Engineer: The target is the tRNA threonylcarbamoyladenosine biosynthesis protein TsaE.

Target sequence: MTLSININLKSEKDTLKFGSNLAKIAKCGDIFALSGDLGTGKTVVARGFIKQVIGNDTNVASPTFNLVNTYESNKGTIWHFDLYRLKNSREIEELGLDEAISEGICIIEWPEKATNEIPKNRLCIFLKESEQTGVRSVQITSHGSWKDRIVKFNKKYGA

Starting minibinder sequence: DEDNVKFRIDVENDKVTTIVYAFWDSDIVEVWLEDKKGNQKLIAKMPLENAYDYAFKVMEIYQ

Backbone model:
């Protein structure tokens, strides 16, 4: 049985808020896998997430060329991966994925570049741009322990 | 109307999908049943807080 939630985000502000709300429930060991084409808002979700934990003054850009940025927090270290330029899927382990999972929180853009290396117990977030008005649709698909967690998330922040 | 949908929840198994539609202008959600051919029918209306348990209960009937 598969649970998915589909949300319409009407603006960049809504996309930032979605990321911020995910951060409020995040805990050490969590993996947030952000999929979608270029320009669909993956980095905006990550920015909202990181700013919620670290503070609004934090500059957050996608680590497209260096593949990973880290941010120290009271929730542990936040590891922001962008795998777009990953040459080999196994390189994600050299970037510190195991350490990130054991001691922190992972936000991964382009997770399909390392599908077999990323643990299955993750929150899958798919962003798609609408053809009209810059609206983004977000599909959240749960695996493992996330089924109950996304129900609670949506009850608190979706209503 | 898609513009009025705030979010939707899909609970799917190998036989059916239960779909919950939440709207911007109402606290009442619609619960629909969809078969594998894509035929949809409205089966209930209720507050969102009741819809999660209801959808899971519907899925038990079709297991």
């Amino acid at each position: 049985m598969t649970l998915s939630i589909n949300i319409n985000l009407k603006s960049e502000k809504d996309t930032l808020k979605f990321g911020s709300n995910l951060a409020k429930i995040a805990k050490c060991g969590d993996i947030f896998a952000l999929s979608g084409d270029l320009g669909t808002g993956k980095t905006v979700v990550a920015r909202g997430f990181i700013k919620q934990v670290i503070g609004n003054d934090t500059n957050v850009a996608s680590p497209t060329f260096n593949l990973v940025n880290t941010y120290e927090s009271n929730k542990g270290t936040i590891w922001h991966f962008d795998l777009y330029r990953l040459k080999n899927s196994r390189e994600i382990e050299e970037l510190g994925l195991d350490e990130a999972i054991s001691e922190g929180i992972c936000i991964i853009e382009w997770p399909e570049k390392a599908t077999n290396e990323i643990p299955k117990n993750r929150l899958c977030i798919f962003l798609k741009e609408s053809e009209q008005t810059g609206v983004r649709s977000v599909q959240i698909t749960s695996h493992g322990s996330w089924k109950d967690r996304i129900v609670k998330f949506n009850k608190k922040y979706g209503a | 109307d898609e513009d009025n949908v705030k979010f939707r929840i899909d609970v799917e198994n190998d036989k059916v999908t239960t779909i919950v539609y939440a709207f911007w202008d109402s606290d009442i959600v619609e619960v629909w049943l969809e078969d594998k051919k894509g035929n949809q029918k409205l089966i209930a209306k209720m507050p969102l807080e009741n819809a999660y348990d209801y959808a899971f209960k519907v899925m038990e009937i079709y297991q």

Analyst: All structures and binding outcomes discussed here are computed predictions rather than measurements.

Engineer: The first candidate changes the binder with Val11Leu, in its first strand, and Tyr52Ser, in its first helix. How does it fare?

Analyst: The pair is predicted to be neutral, so the starting design remains the incumbent. Leu11 keeps valine's contact with target Met1 and also reaches target Leu3. Tyr52 lies against target Val151 and Lys155 and hydrogen bonds to Asn154, whereas the small serine only grazes the first two. A gain may offset a loss, though neither substitution is tested alone.

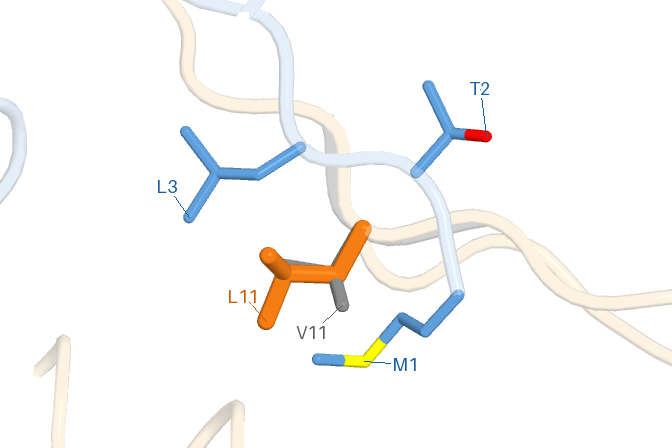
Binder Val11Leu is shown with the old side chain in gray, the new one in orange, and target Met1, Thr2 and Leu3 in blue. Only one of the repeated predictions is pictured each time, with dashes for its possible hydrogen bonds; the description keeps to bonds found in a majority of the models.

Engineer: What about Asp10Ser in the strand, with Trp24Phe in a loop?

Analyst: These are also predicted to be neutral, and the incumbent stays. Binder position 10 pairs with target Ser4 through a backbone hydrogen bond, which serine makes as aspartate does. Phenylalanine rests against target Lys10 just as tryptophan does, so a smaller aromatic ring seems sufficient.

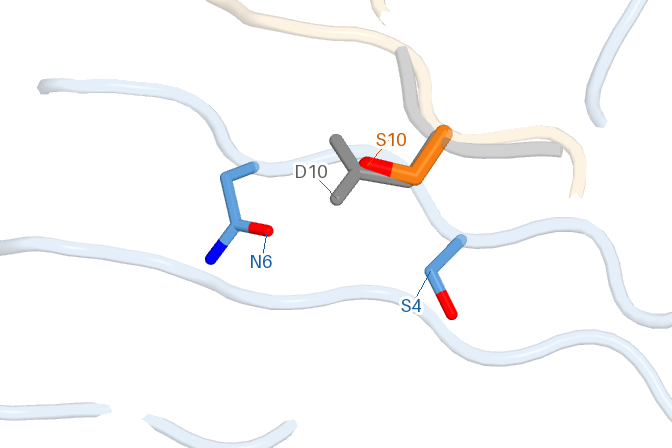
Binder Asp10Ser is shown beside target Ser4 and Asn6.

Engineer: And Tyr62Phe, in the helix?

Analyst: That is predicted to be beneficial, and it becomes the incumbent. Tyr62 has no lasting contact with the target, while Phe62 settles against target Met1. Removing the hydroxyl plausibly suits the ring to that nonpolar side chain. Other helix contacts shift too: binder Tyr52 leaves target Val151 and engages Asn154 more closely, while binder Phe56 moves from target Met1 to Asp148.

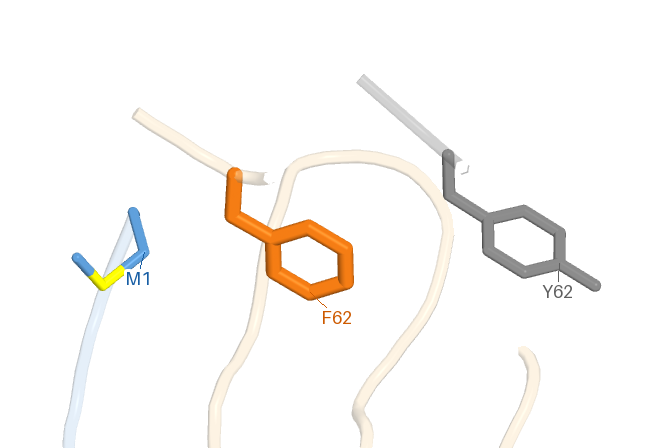
Binder Tyr62Phe is shown near target Met1, with the old binder laid onto the new pose.

Engineer: With Phe62 carried forward, what does Lys6Asp do in the strand?

Analyst: It is predicted to be deleterious. Binder Lys6 pairs its backbone with target Asn8, but with aspartate the binder cannot be placed reliably. In the starting design, this lysine hydrogen bonds to the backbone of target Gly158, near the end of the chain. A short, negative side chain may suit that region poorly, although the uncertain structure cannot confirm this.

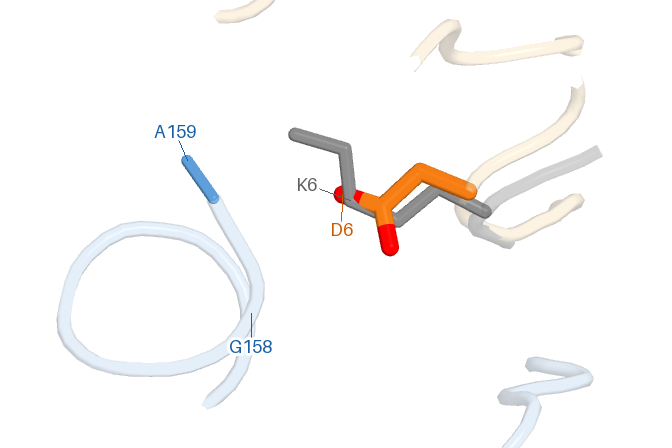
Binder Lys6Asp is shown with target Gly158 and Ala159.

Engineer: Suppose the acids are swapped, with Glu2Asp in the opening loop and Asp10Glu in the strand?

Analyst: The combination is predicted to be deleterious and is dropped. In the incumbent, Glu2 makes no persistent target contact, and Asp10 bonds to target Ser4 through the backbone. The candidate has no dependable bound arrangement. Both substitutions preserve charge, and the contacts neither explain the result nor single out a cause.

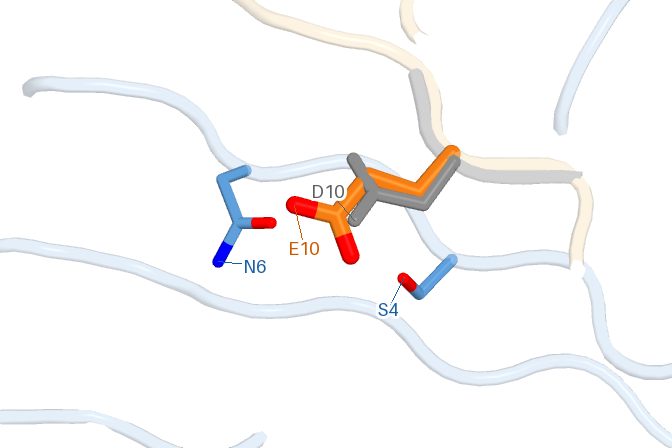
Binder Asp10Glu is shown next to target Ser4 and Asn6.

Engineer: How do Arg8Lys and Asp10Ser do together in the strand?

Analyst: Their predicted effect is neutral, leaving the incumbent in place. Binder Lys8 keeps arginine's backbone bond and packing with target Asn6, and binder Ser10 keeps the backbone bond to target Ser4. Strand pairing uses main-chain atoms, which probably explains the tolerance for these side chains.

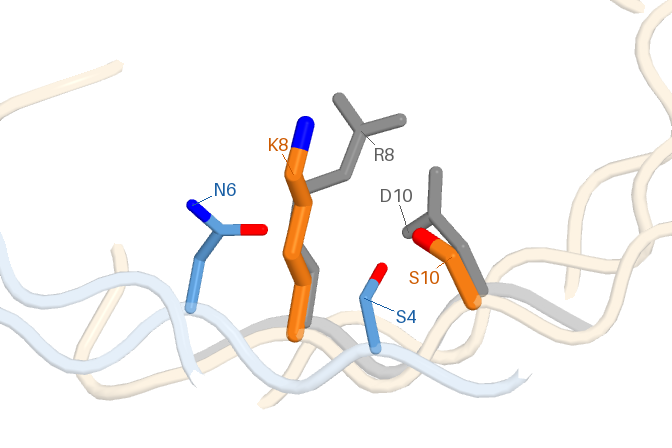
Binder Arg8Lys and Asp10Ser are shown with target Ser4 and Asn6.

Engineer: What happens with Phe7Ser, in the same strand?

Analyst: It is predicted to be neutral, and Phe7 stays. Serine still touches target Ile7 despite being much smaller. Elsewhere, binder Arg8 stops packing against target Asn6, binder Tyr52 trades its bond to the backbone of target Asn154 for contact with Val151, and binder Phe56 returns from target Asp148 to Met1. The interface appears able to adjust to losing this ring.

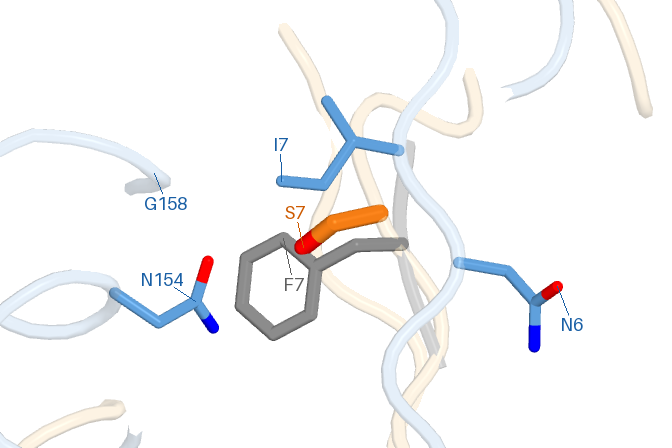
Binder Phe7Ser is shown among target Asn6, Ile7, Asn154 and Gly158.

Engineer: What of Glu34Lys in the third strand, with Ala55Val in the helix?

Analyst: This candidate is predicted to be strongly beneficial and takes over as the incumbent. Ala55 has no stable target contact, but the larger, branched valine reaches target Val151, plausibly filling a hydrophobic gap. Binder Arg8 loses its packing against target Asn6. Neither residue at binder position 34 holds a target contact, so valine offers the more visible explanation, but the charge reversal could also contribute.

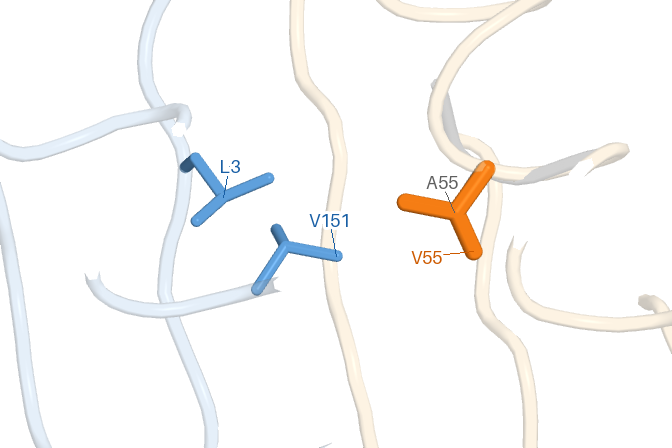
Binder Ala55Val is shown with target Leu3 and Val151.

Engineer: Keeping both, what does Gln63Ser do at the binder's tail?

Analyst: The prediction is neutral, so it is not adopted. Glutamine leans on target Met1 and the shorter serine loses that contact, which suggests that this terminal contact adds little.

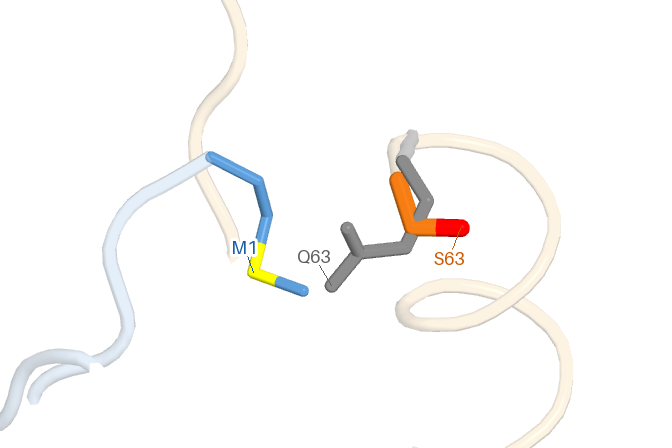
Binder Gln63Ser is shown near target Met1.

Engineer: And Phe56Glu, in the helix?

Analyst: That substitution is predicted to be deleterious. In the incumbent, the ring lies across target Asp148, Val151 and Lys152, while glutamate only brushes Val151. Losing a broad nonpolar surface probably matters, and a negative charge near target Asp148 may add to the cost.

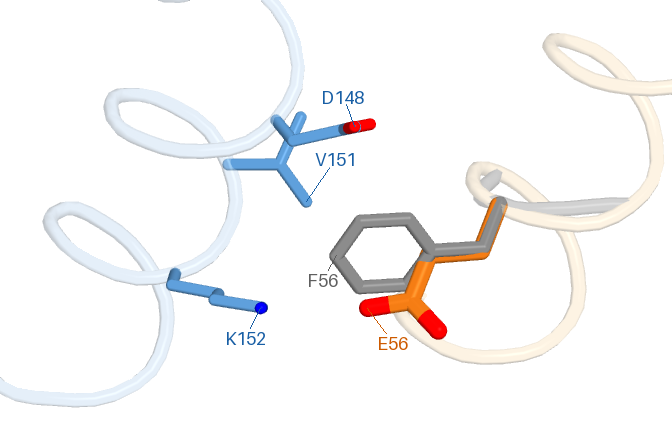
Binder Phe56Glu is shown with target Asp148, Val151 and Lys152.

Engineer: How does Phe56Ala compare with the incumbent?

Analyst: It too is predicted to be deleterious, so Phe56 remains. Alanine maintains none of the ring's contacts with the target helix. Because it is uncharged, lost packing is the simplest explanation covering both replacements.

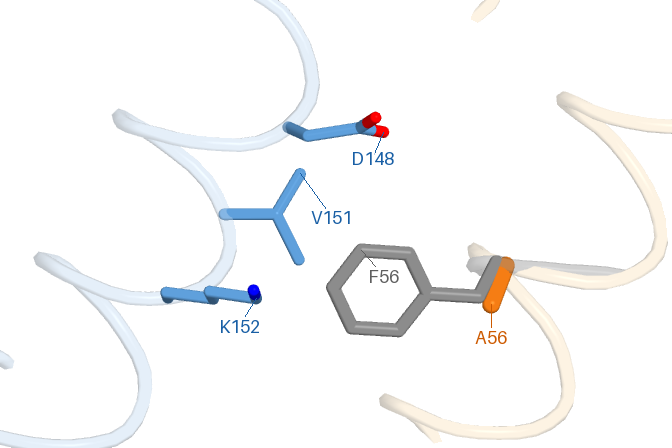
Binder Phe56Ala is shown with target Asp148, Val151 and Lys152.

Engineer: What comes of Trp24Asp in the loop, combined with Tyr52Glu in the helix?

Analyst: Together they are predicted to be strongly deleterious. Asp24 only skims target Lys10, where tryptophan packs. Glu52 forms a salt bridge with target Lys155 but gives up tyrosine's hydrogen bonds and packing with Asn154. Binder Lys6 also loses its backbone bond to target Asn8, binder Phe7 slips from target Ile7 to Asn154, and binder Met59 leaves target Val151. Acids near these target lysines apparently cannot replace both aromatic rings, though either substitution could carry most of the cost.

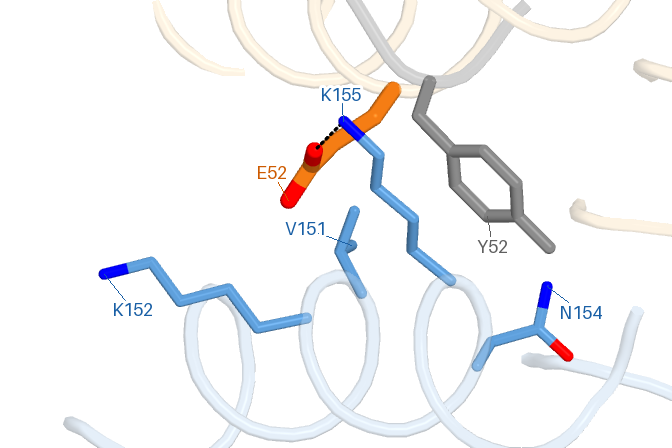
Binder Tyr52Glu is shown beside target Val151, Lys152, Asn154 and Lys155.

Engineer: Back in the first strand, how does Ile9Asn fare?

Analyst: A strongly deleterious effect is predicted. Binder Ile9 sits against target Ile5, and with asparagine no trustworthy placement of the binder emerges. The likely reason is that a polar amide cannot replace the hydrophobic contact between isoleucines, and it is costly to bury without hydrogen-bond partners.

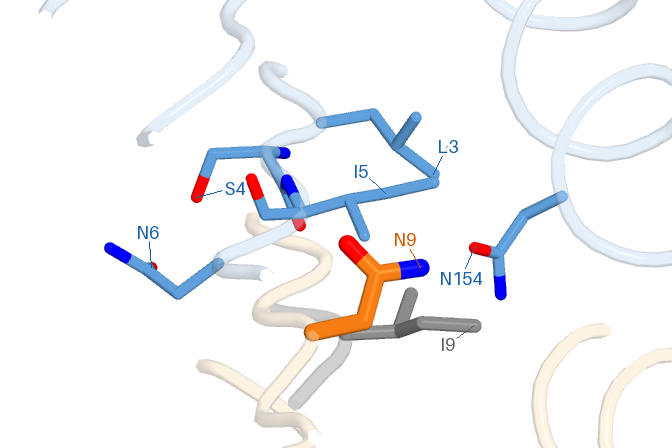
Binder Ile9Asn is shown with target Leu3, Ser4, Ile5, Asn6 and Asn154, the variant laid onto the earlier design's pose.

Engineer: What about Phe7Met with Glu12Asp, both in that strand?

Analyst: The pair is predicted to be deleterious. Methionine keeps the contact with target Ile7 and adds Ile5 and Asn154, while Asp12 retains the backbone bond to target Thr2. Binder Asp3 gains a hydrogen bond to target Gln132, and binder Asp53 a salt bridge with target Lys155. However, binder Tyr52 loses a hydrogen bond to target Asn154, and binder Phe56 leaves target Asp148. Those losses may outweigh the gains, but the contacts give no clear explanation.

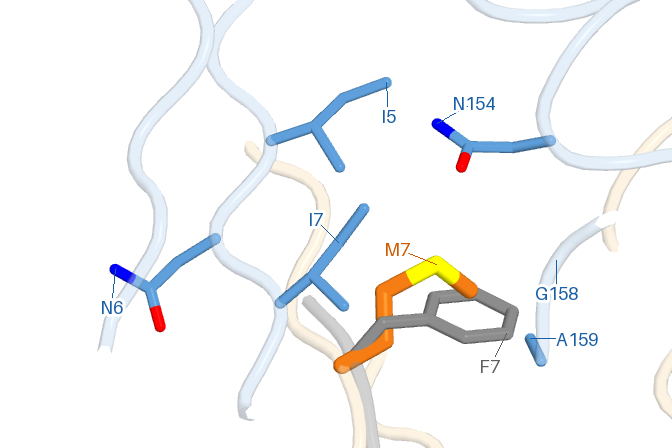
Binder Phe7Met is shown among target Ile5, Asn6, Ile7, Asn154, Gly158 and Ala159.

Engineer: And Glu2Lys in the opening loop, with Val55Pro in the helix?

Analyst: This is predicted to be strongly deleterious, and the incumbent stands. Binder position 2 hardly reaches target Asn8 with either side chain. Proline loses valine's contact with target Val151, and neighbouring binder Phe56 abandons target Asp148, Val151 and Lys152 for Met1. Proline lacks the backbone amide hydrogen that a helix uses, so distortion is a plausible cause, although it is not tested alone.

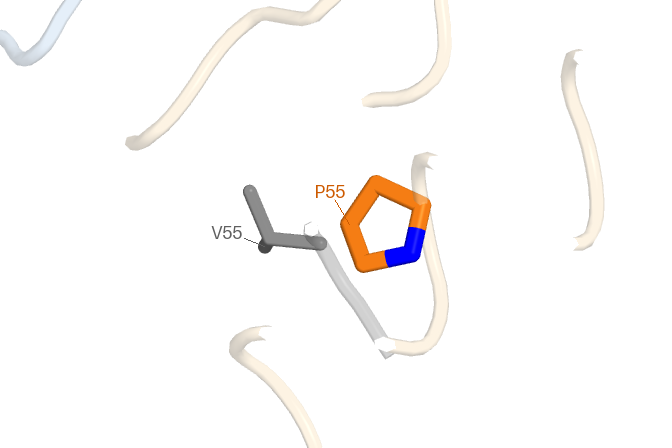
Binder Val55Pro is shown with the old binder laid onto the new pose and no target residue close enough to draw.

Engineer: What do Arg8Asn and Asp10Glu do together in the first strand?

Analyst: They are predicted to be beneficial, giving a new incumbent. Binder Asn8 keeps the backbone bond to target Asn6 and adds packing and a further hydrogen bond with it. A short amide seems well matched to another amide on the adjacent strand. Binder Glu10 preserves the backbone bond to target Ser4, and binder Phe7 gains contact with target Asn154. Asp10Glu also appears in the deleterious pairing with Glu2Asp, so its own effect is unresolved.

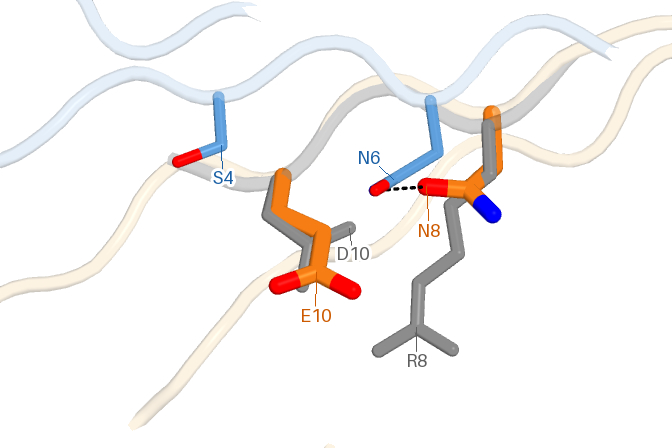
Binder Arg8Asn and Asp10Glu are shown with target Ser4 and Asn6.

Engineer: Which design comes out best overall?

Analyst: This incumbent does, and it is predicted to bind far better than the start. It carries Arg8Asn, Asp10Glu, Glu34Lys, Ala55Val and Tyr62Phe.

Final sequence: DEDNVKFNIEVENDKVTTIVYAFWDSDIVEVWLKDKKGNQKLIAKMPLENAYDYVFKVMEIFQ

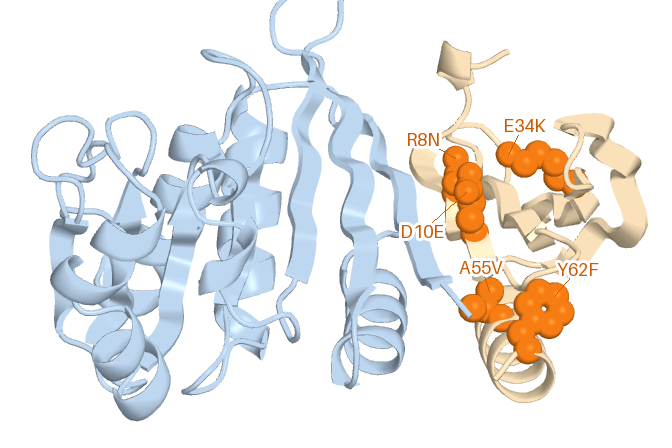
The whole final complex is shown with the target in pale blue, the binder in pale orange, and side chains that differ from the start as orange spheres.

Engineer: So what does this target want from a binder?

Analyst: The predictions favor a binder strand whose positions 6, 8, 10 and 12 pair through the backbone with target Asn8, Asn6, Ser4 and Thr2. Along it, they favor lysine at 6, hydrophobic isoleucine at 9 against target Ile5, and asparagine at 8 together with glutamate at 10. Binder positions 7 and 10 tolerate serine.

On the binder helix, they favor nonpolar packing: Val55, adopted alongside Lys34, against target Val151; Phe56 across target Asp148, Val151 and Lys152; and Phe62 against target Met1. Binder Met59, never varied, bridges target Met1 and Leu3 and the target helix. Binder Tyr52 hydrogen bonds to target Asn154, and an aromatic ring at binder position 24 covers target Lys10.

The predictions argue against aspartate at binder position 6, asparagine at 9, a small or acidic residue at 56, acids at 24 and 52 together, and probably proline at 55.